The target is the Complex 1 LYR protein domain-containing protein from Paramecium.

Target sequence: MDKSVLKLYKSILRAGNQFKDYNFREYVIRRAKQDFRELKINPDLKTQVIDKYTKELEIVRRQTIVQNLYFQSNNNNIPEQKQCTV

Starting minibinder: SEEDESDEAEMERLLREQDRLEAERNGRSAAEIRKLDKIFDKAWELMKKNPDIPFIEIIKMLQ

All structures and outcomes here are computed, with each verdict resting on a modelled interface's score rather than on an experiment.

## Variant 1

Binder D37 touches target Y27 and forms a salt bridge with R30, while binder F55 lies against target F19, D21 and F24. What does D37→V/F55→H do?

Prediction: Affinity is expected to stay about the same, so the starting sequence remains the working design. V37 keeps target Y27 but loses the bridge, and binder E22 pairs with R30 instead, perhaps compensating. H55 still meets target F19 and F24 and preserves a backbone hydrogen bond to Q63.

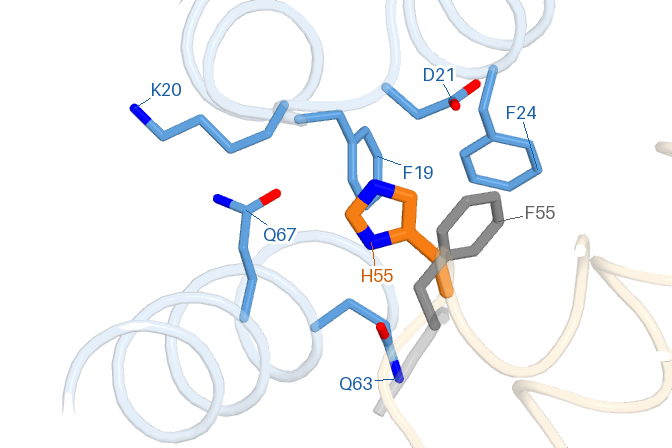
F55→H near target F19, D21, F24, Q63 and Q67, with the old side chain gray, the new one orange and target residues blue. Dashes in these pictures mark polar contacts in a single prediction; a bond that most other predictions lack is treated as absent in the text.

## Variant 2

On the binder's first helix, L15 contacts target Y9, K33 and R37, Q18 contacts target L13, I29 and K33, and E22 pairs with that same lysine. How does L15→V/Q18→S/E22→K fare?

Prediction: It underperforms in silico. Of those contacts, V15 retains only target K33 and S18 only I29, and the salt bridge disappears. Shorter side chains and a reversed charge could each contribute.

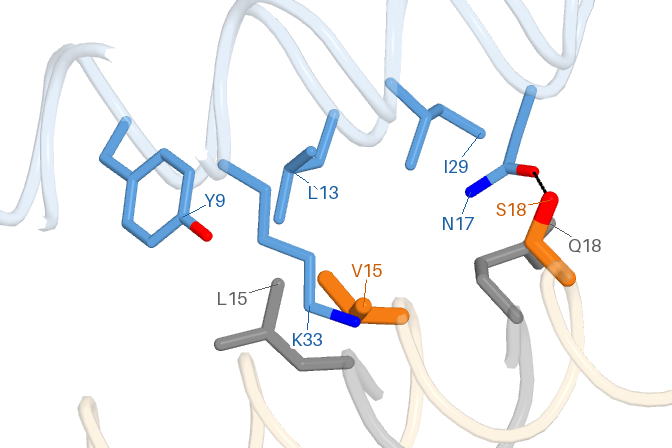
L15→V/Q18→S near target Y9, L13, I29 and K33, with the old binder overlaid on the new pose.

## Variant 3

Binder D37 pairs with target R30, whereas binder L62 has no lasting target contact. What follows from D37→N/L62→V?

Prediction: The variant is comparable by the score and is set aside. N37 hydrogen-bonds to target R30, suggesting that a neutral amide can stand in for the acid. V62 stays off the interface.

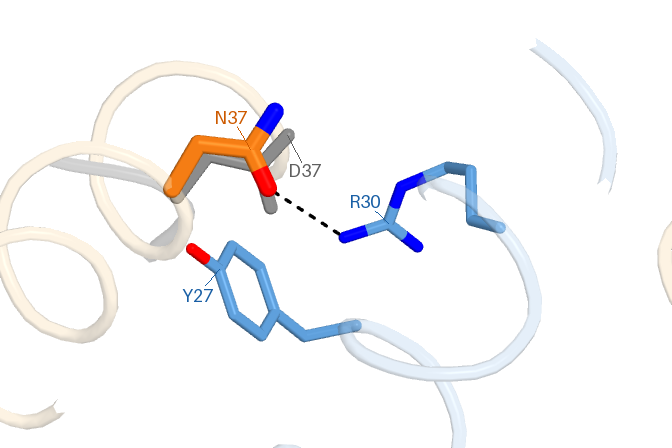
D37→N beside target Y27 and R30.

## Variant 4

Binder E8 touches target M1 and pairs with K40, and binder loop residue D52 pairs with target R62. What is the effect of E8→Y/D52→T?

Prediction: These mutations are expected to reduce affinity. Y8 finds no stable partner, and T52 only grazes target V66. Losing both salt bridges is a plausible cause, though their shares cannot be separated.

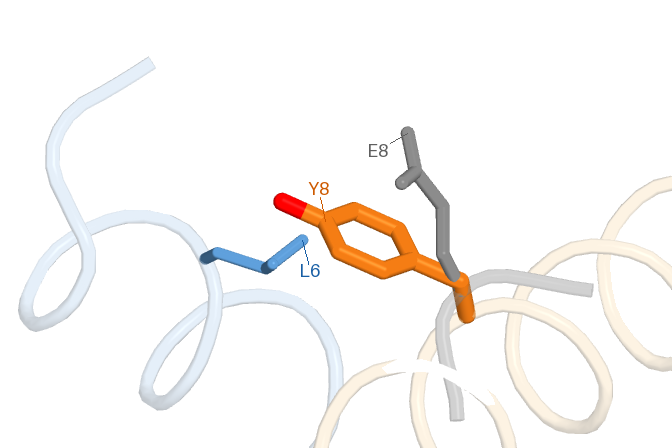
E8→Y near target L6, with the old binder overlaid on the new pose.

## Variant 5

Binder E12 forms a salt bridge with target K40, as binder D19 does with K33 and R37. Binder F40 rests against target N23, F24 and Y27. How does E12→Q/D19→K/F40→I compare?

Prediction: It is predicted to bind about equally well and is not kept. Q12 and K19 disengage, while I40 keeps the phenylalanine's partners. New bridges from binder D7 and E10 to target K10 and R14 may offset the losses.

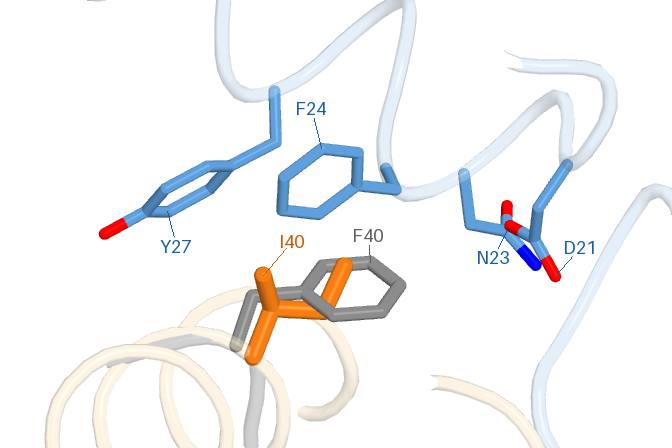
F40→I among target D21, N23, F24 and Y27.

## Variant 6

What happens when F40→H alone changes the binder ring facing target N23, F24 and Y27?

Prediction: Performance in silico is level, and the working design stands. H40 keeps target N23 and Y27 but loses F24, so a smaller, more polar ring appears acceptable here.

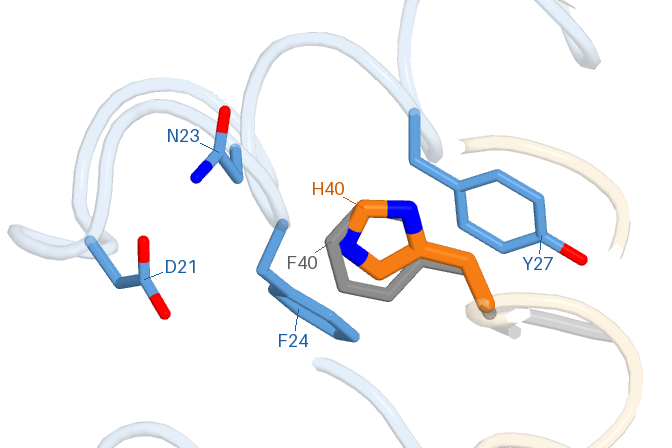
F40→H among target D21, N23, F24 and Y27.

## Variant 7

Binder L15 sits against target Y9, K33 and R37. What does L15→F change?

Prediction: Expected affinity is similar, and leucine stays. F15 holds the same partners and adds target F36, while binder E12 and Q18 lose some packing. The larger hydrophobic group seems to fit without net benefit.

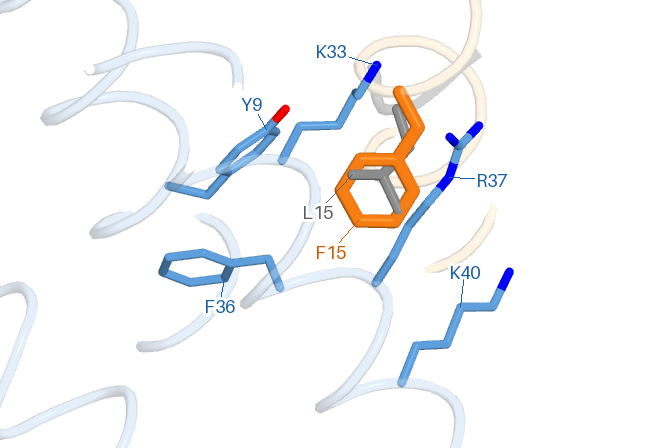
L15→F beside target Y9, K33, F36 and R37.

## Variant 8

On the binder's second helix, W44 contacts target F24, E56, I59 and V60 and hydrogen-bonds to E56. How does W44→M fare?

Prediction: It is predicted to bind better and becomes the working design. M44 retains target F24, E56 and I59, giving up V60 and the hydrogen bond. Elsewhere, binder L15 gains target K40 and binder I33 gains R30. Flexible methionine may suit this largely hydrophobic patch better than a rigid indole, letting the helices settle.

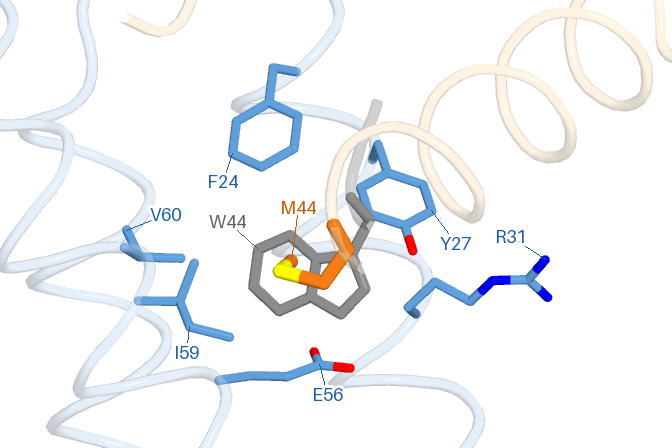
W44→M among target F24, E56, I59 and V60.

## Variant 9

Binder D37 engages target Y27 and R30, binder K38 has no regular partner, and binder F40 meets target N23, F24 and Y27. What comes of D37→N/K38→R/F40→H?

Prediction: This variant outperforms the working design in silico and replaces it. N37 hydrogen-bonds to target R30 and touches R31, H40 keeps the old ring's partners, and R38 remains free. Binder F55 and I56 gain backbone hydrogen bonds to target Q67, which may explain the gain. No single mutation earns the credit, and N37 and H40 each appeared earlier in variants that made little difference.

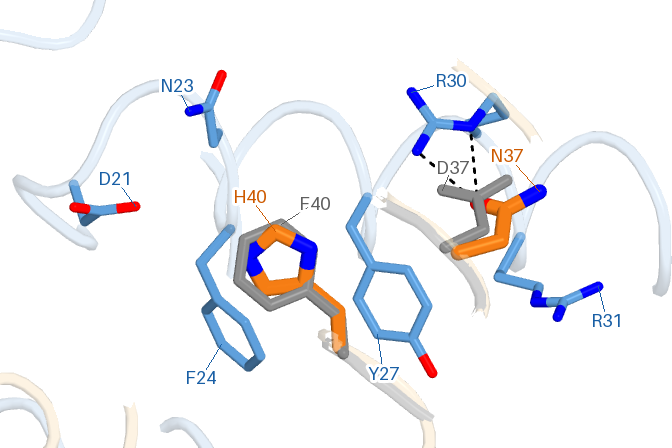
D37→N/F40→H near target N23, F24, Y27, R30 and R31.

## Variant 10

Binder E45 makes no persistent contact with the target. What does E45→A do?

Prediction: The two designs are about equal by the score, so E45 stays. Alanine also contacts nothing on the target, consistent with a position outside the interface.

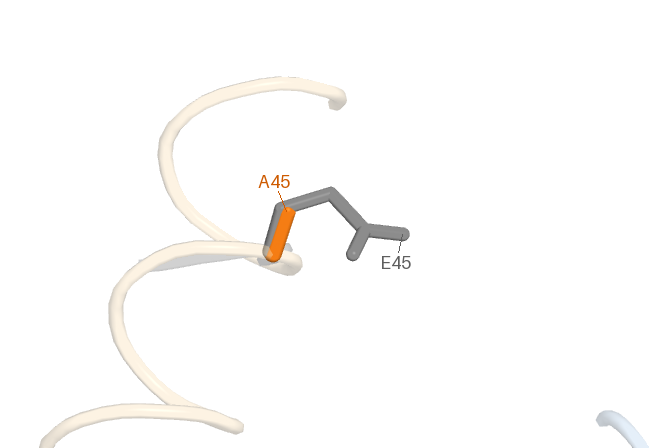
E45→A, with no target residue near enough to show.

## Variant 11

Binder E10 and E12 pair with target K10 and K40, respectively. Between them, binder M11 nestles among target M1, V5, L6, Y9 and K40. What results from E10→R/M11→E/E12→R?

Prediction: The variant is predicted to bind far worse. It cannot be placed reliably on the target, so its contacts are unknown. In the earlier pose, arginines would face lysines and a carboxylate would enter a hydrophobic patch, both probably costly.

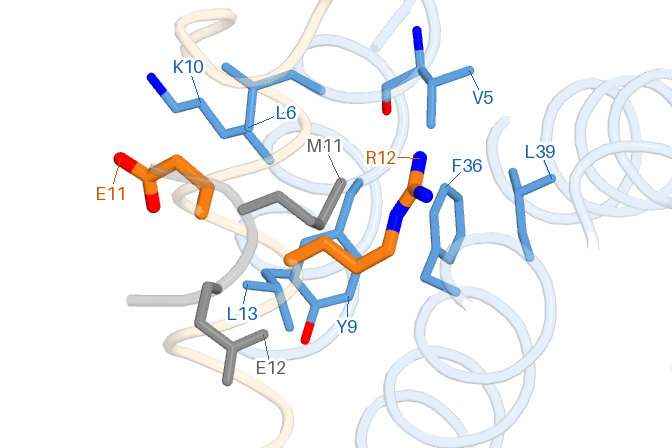
M11→E/E12→R overlaid on the earlier design's pose, near target V5, L6, Y9, K10 and F36.

## Variant 12

Binder D7 touches target L6, and binder E57, on the third helix, hydrogen-bonds to target Y70. How does D7→P/E57→I compare?

Prediction: The pair is expected to enhance affinity, and both mutations enter the working design. P7 contacts target K3, and I57 lies against Y70. Isoleucine may suit the aromatic surface, and proline is often tolerated near a helix's start, but either mutation could be responsible.

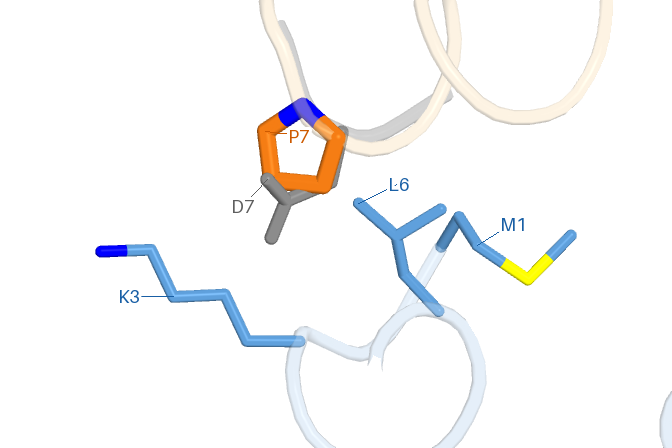
D7→P near target M1, K3 and L6.

## Variant 13

Binder L15 contacts target Y9, K33 and R37, binder R28 hydrogen-bonds to target N23, and binder H40 meets target N23, F24 and Y27. What does L15→E/R28→S/H40→W do?

Prediction: It is far inferior by the score. E15 touches and hydrogen-bonds to target Y9 but loses K33 and R37, S28 disengages, and W40 keeps histidine's partners. Lost hydrophobic packing and the missing bond to target N23 are likely contributors, although tryptophan's bulk may also matter.

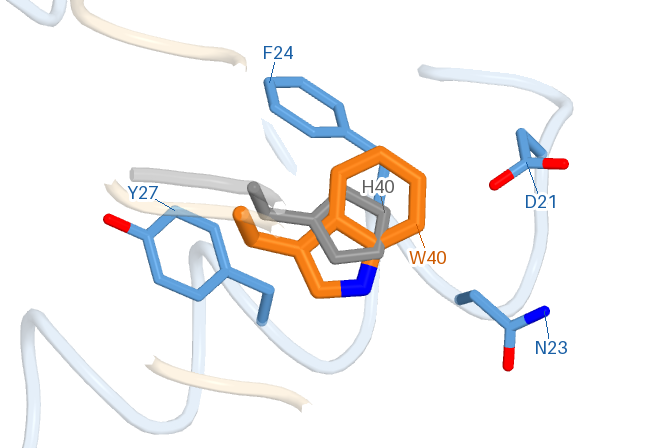
H40→W among target D21, N23, F24 and Y27.

## Variant 14

Binder L36 only brushes target R30. What is the effect of L36→F?

Prediction: The mutation is expected to reduce affinity. F36 reaches target N23 and Y27, but target R30 loses its packing with binder I33 and its hydrogen bond with binder N37. The ring apparently displaces interactions worth more than those it adds.

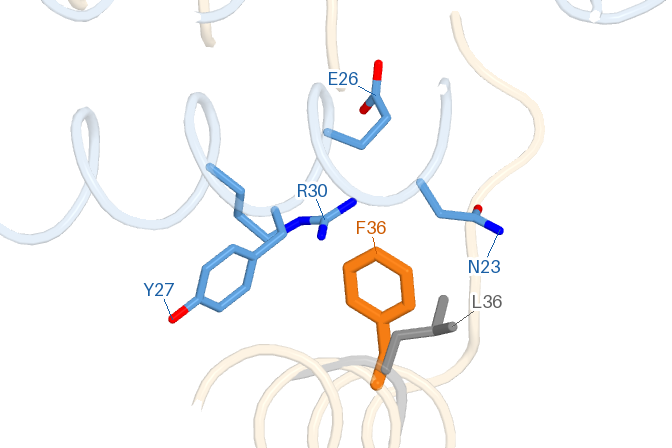
L36→F beside target N23, E26, Y27 and R30.

## Variant 15

Binder E8 now rests on target M1, and binder I33 on target R30. How does E8→I/I33→F fare?

Prediction: It underperforms in silico. Both new residues keep the same partners, so the contacts do not explain the decline.

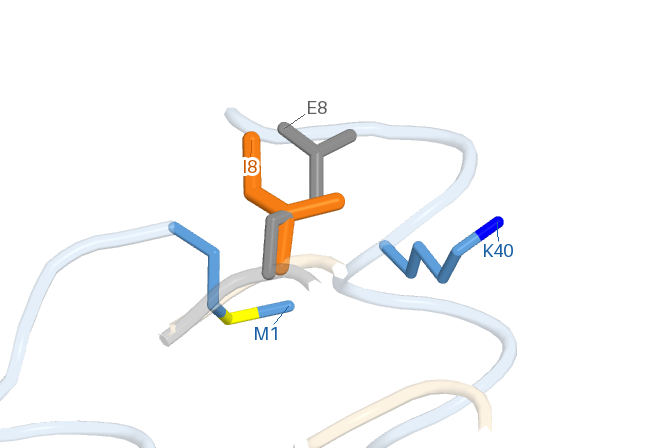
E8→I near target M1 and K40.

## Variant 16

What happens when E8→D shortens the binder acid that touches target M1?

Prediction: Little change in affinity is expected, and E8 stays. D8 only skims target M1 and K40. Since both variants that removed this acid did worse, charge may matter more than reach, though each carried a second mutation.

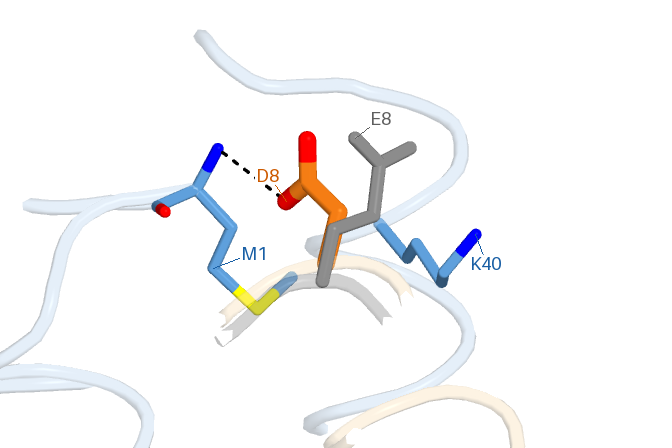
E8→D near target M1 and K40.

## Variant 17

Binder E12 lies against target K40 and forms a salt bridge with it. What does E12→D change?

Prediction: The variant roughly ties in silico and is not adopted. D12 keeps the bridge without the packing, which suggests that the packing adds little.

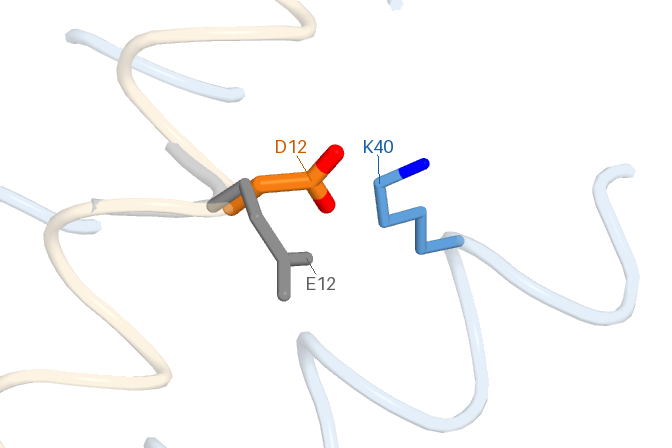
E12→D beside target K40.

## Variant 18

Binder H40 meets target N23, F24 and Y27, binder M47 contacts target F24, I59 and Q63, and binder N50 grazes that glutamine. What follows from H40→Y/M47→G/N50→H?

Prediction: This combination is predicted to bind worse. Y40 and H50 keep their predecessors' contacts, but G47 loses its hold on the target and binder F55 shifts partners. Glycine is the likeliest cause, since it removes a hydrophobic side chain and tends to weaken helices, but it is not tested alone.

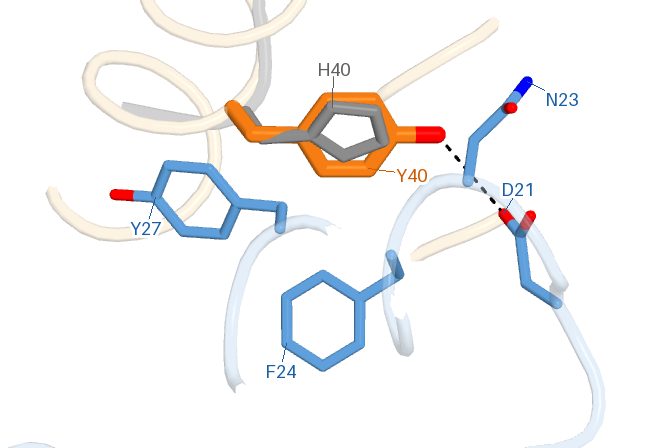
H40→Y among target D21, N23, F24 and Y27.

## Variant 19

Binder loop residue I53 makes a backbone hydrogen bond to target Q63. How does I53→L compare?

Prediction: It is about even by the score, leaving the working design unchanged. L53 makes the same bond, which presumably depends little on the side chain.

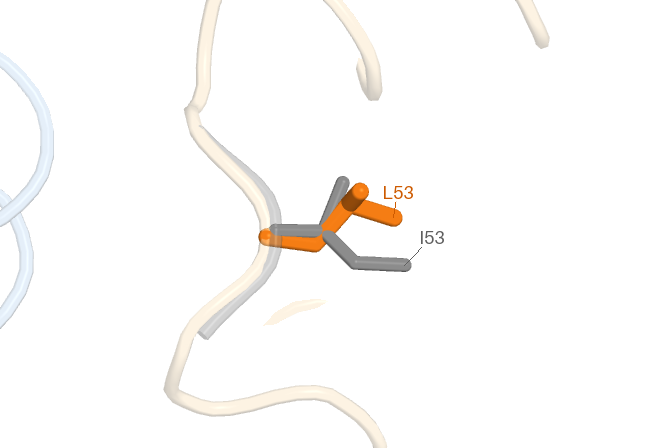
I53→L, with no target residue near enough to show.

## The final design

The best design is variant 12, which carries D7→P/D37→N/K38→R/F40→H/W44→M/E57→I. It is predicted to bind far better than the starting minibinder, and its interface is modelled with confidence.

Final sequence: SEEDESPEAEMERLLREQDRLEAERNGRSAAEIRKLNRIHDKAMELMKKNPDIPFIIIIKMLQ

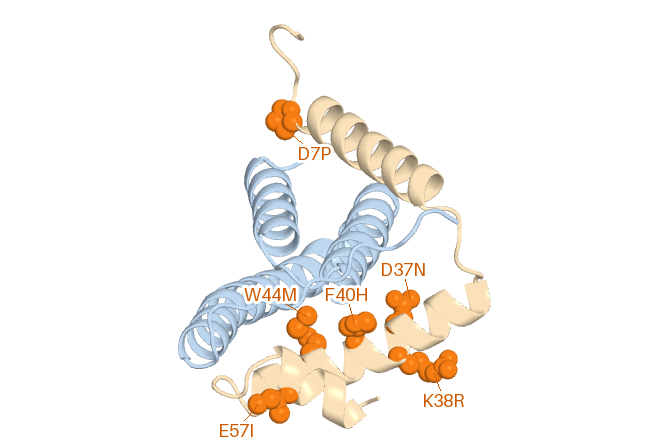
The whole final complex, with the target pale blue, the binder pale orange and side chains that differ from the start as orange spheres.

## What the target wants

On the binder's first helix, the predictions favor hydrophobic residues at 11, 14 and 15 around target Y9, with Q18 reaching target L13 and I29. Nearby binder acids face target K10, K33, R37 and K40, although those at 12 and 19 appear replaceable.

On the second helix, they favor methionines at 44 and 47 against target F24 and I59, with W44→M the only gain traced to a single mutation. Binder position 37 accepts aspartate, asparagine or valine, and 40 accepts phenylalanine, isoleucine or histidine, with asparagine and histidine in the best combination.

Beyond that helix, the favored design pairs binder D52 with target R62 and makes backbone hydrogen bonds to target Q63 and Q67. It places a ring at binder position 55 against target F19 and F24, and nonpolar residues at 54, 56 and 57 against target Y70.

The predictions disfavor phenylalanine at binder position 36. On the less certain evidence of combined mutations, they also argue against charging 11 or 15, shortening 15 and 18, reversing the charge at 10 or 22, removing the acids at 8 and 52, and stripping the long side chains from 28 or 47.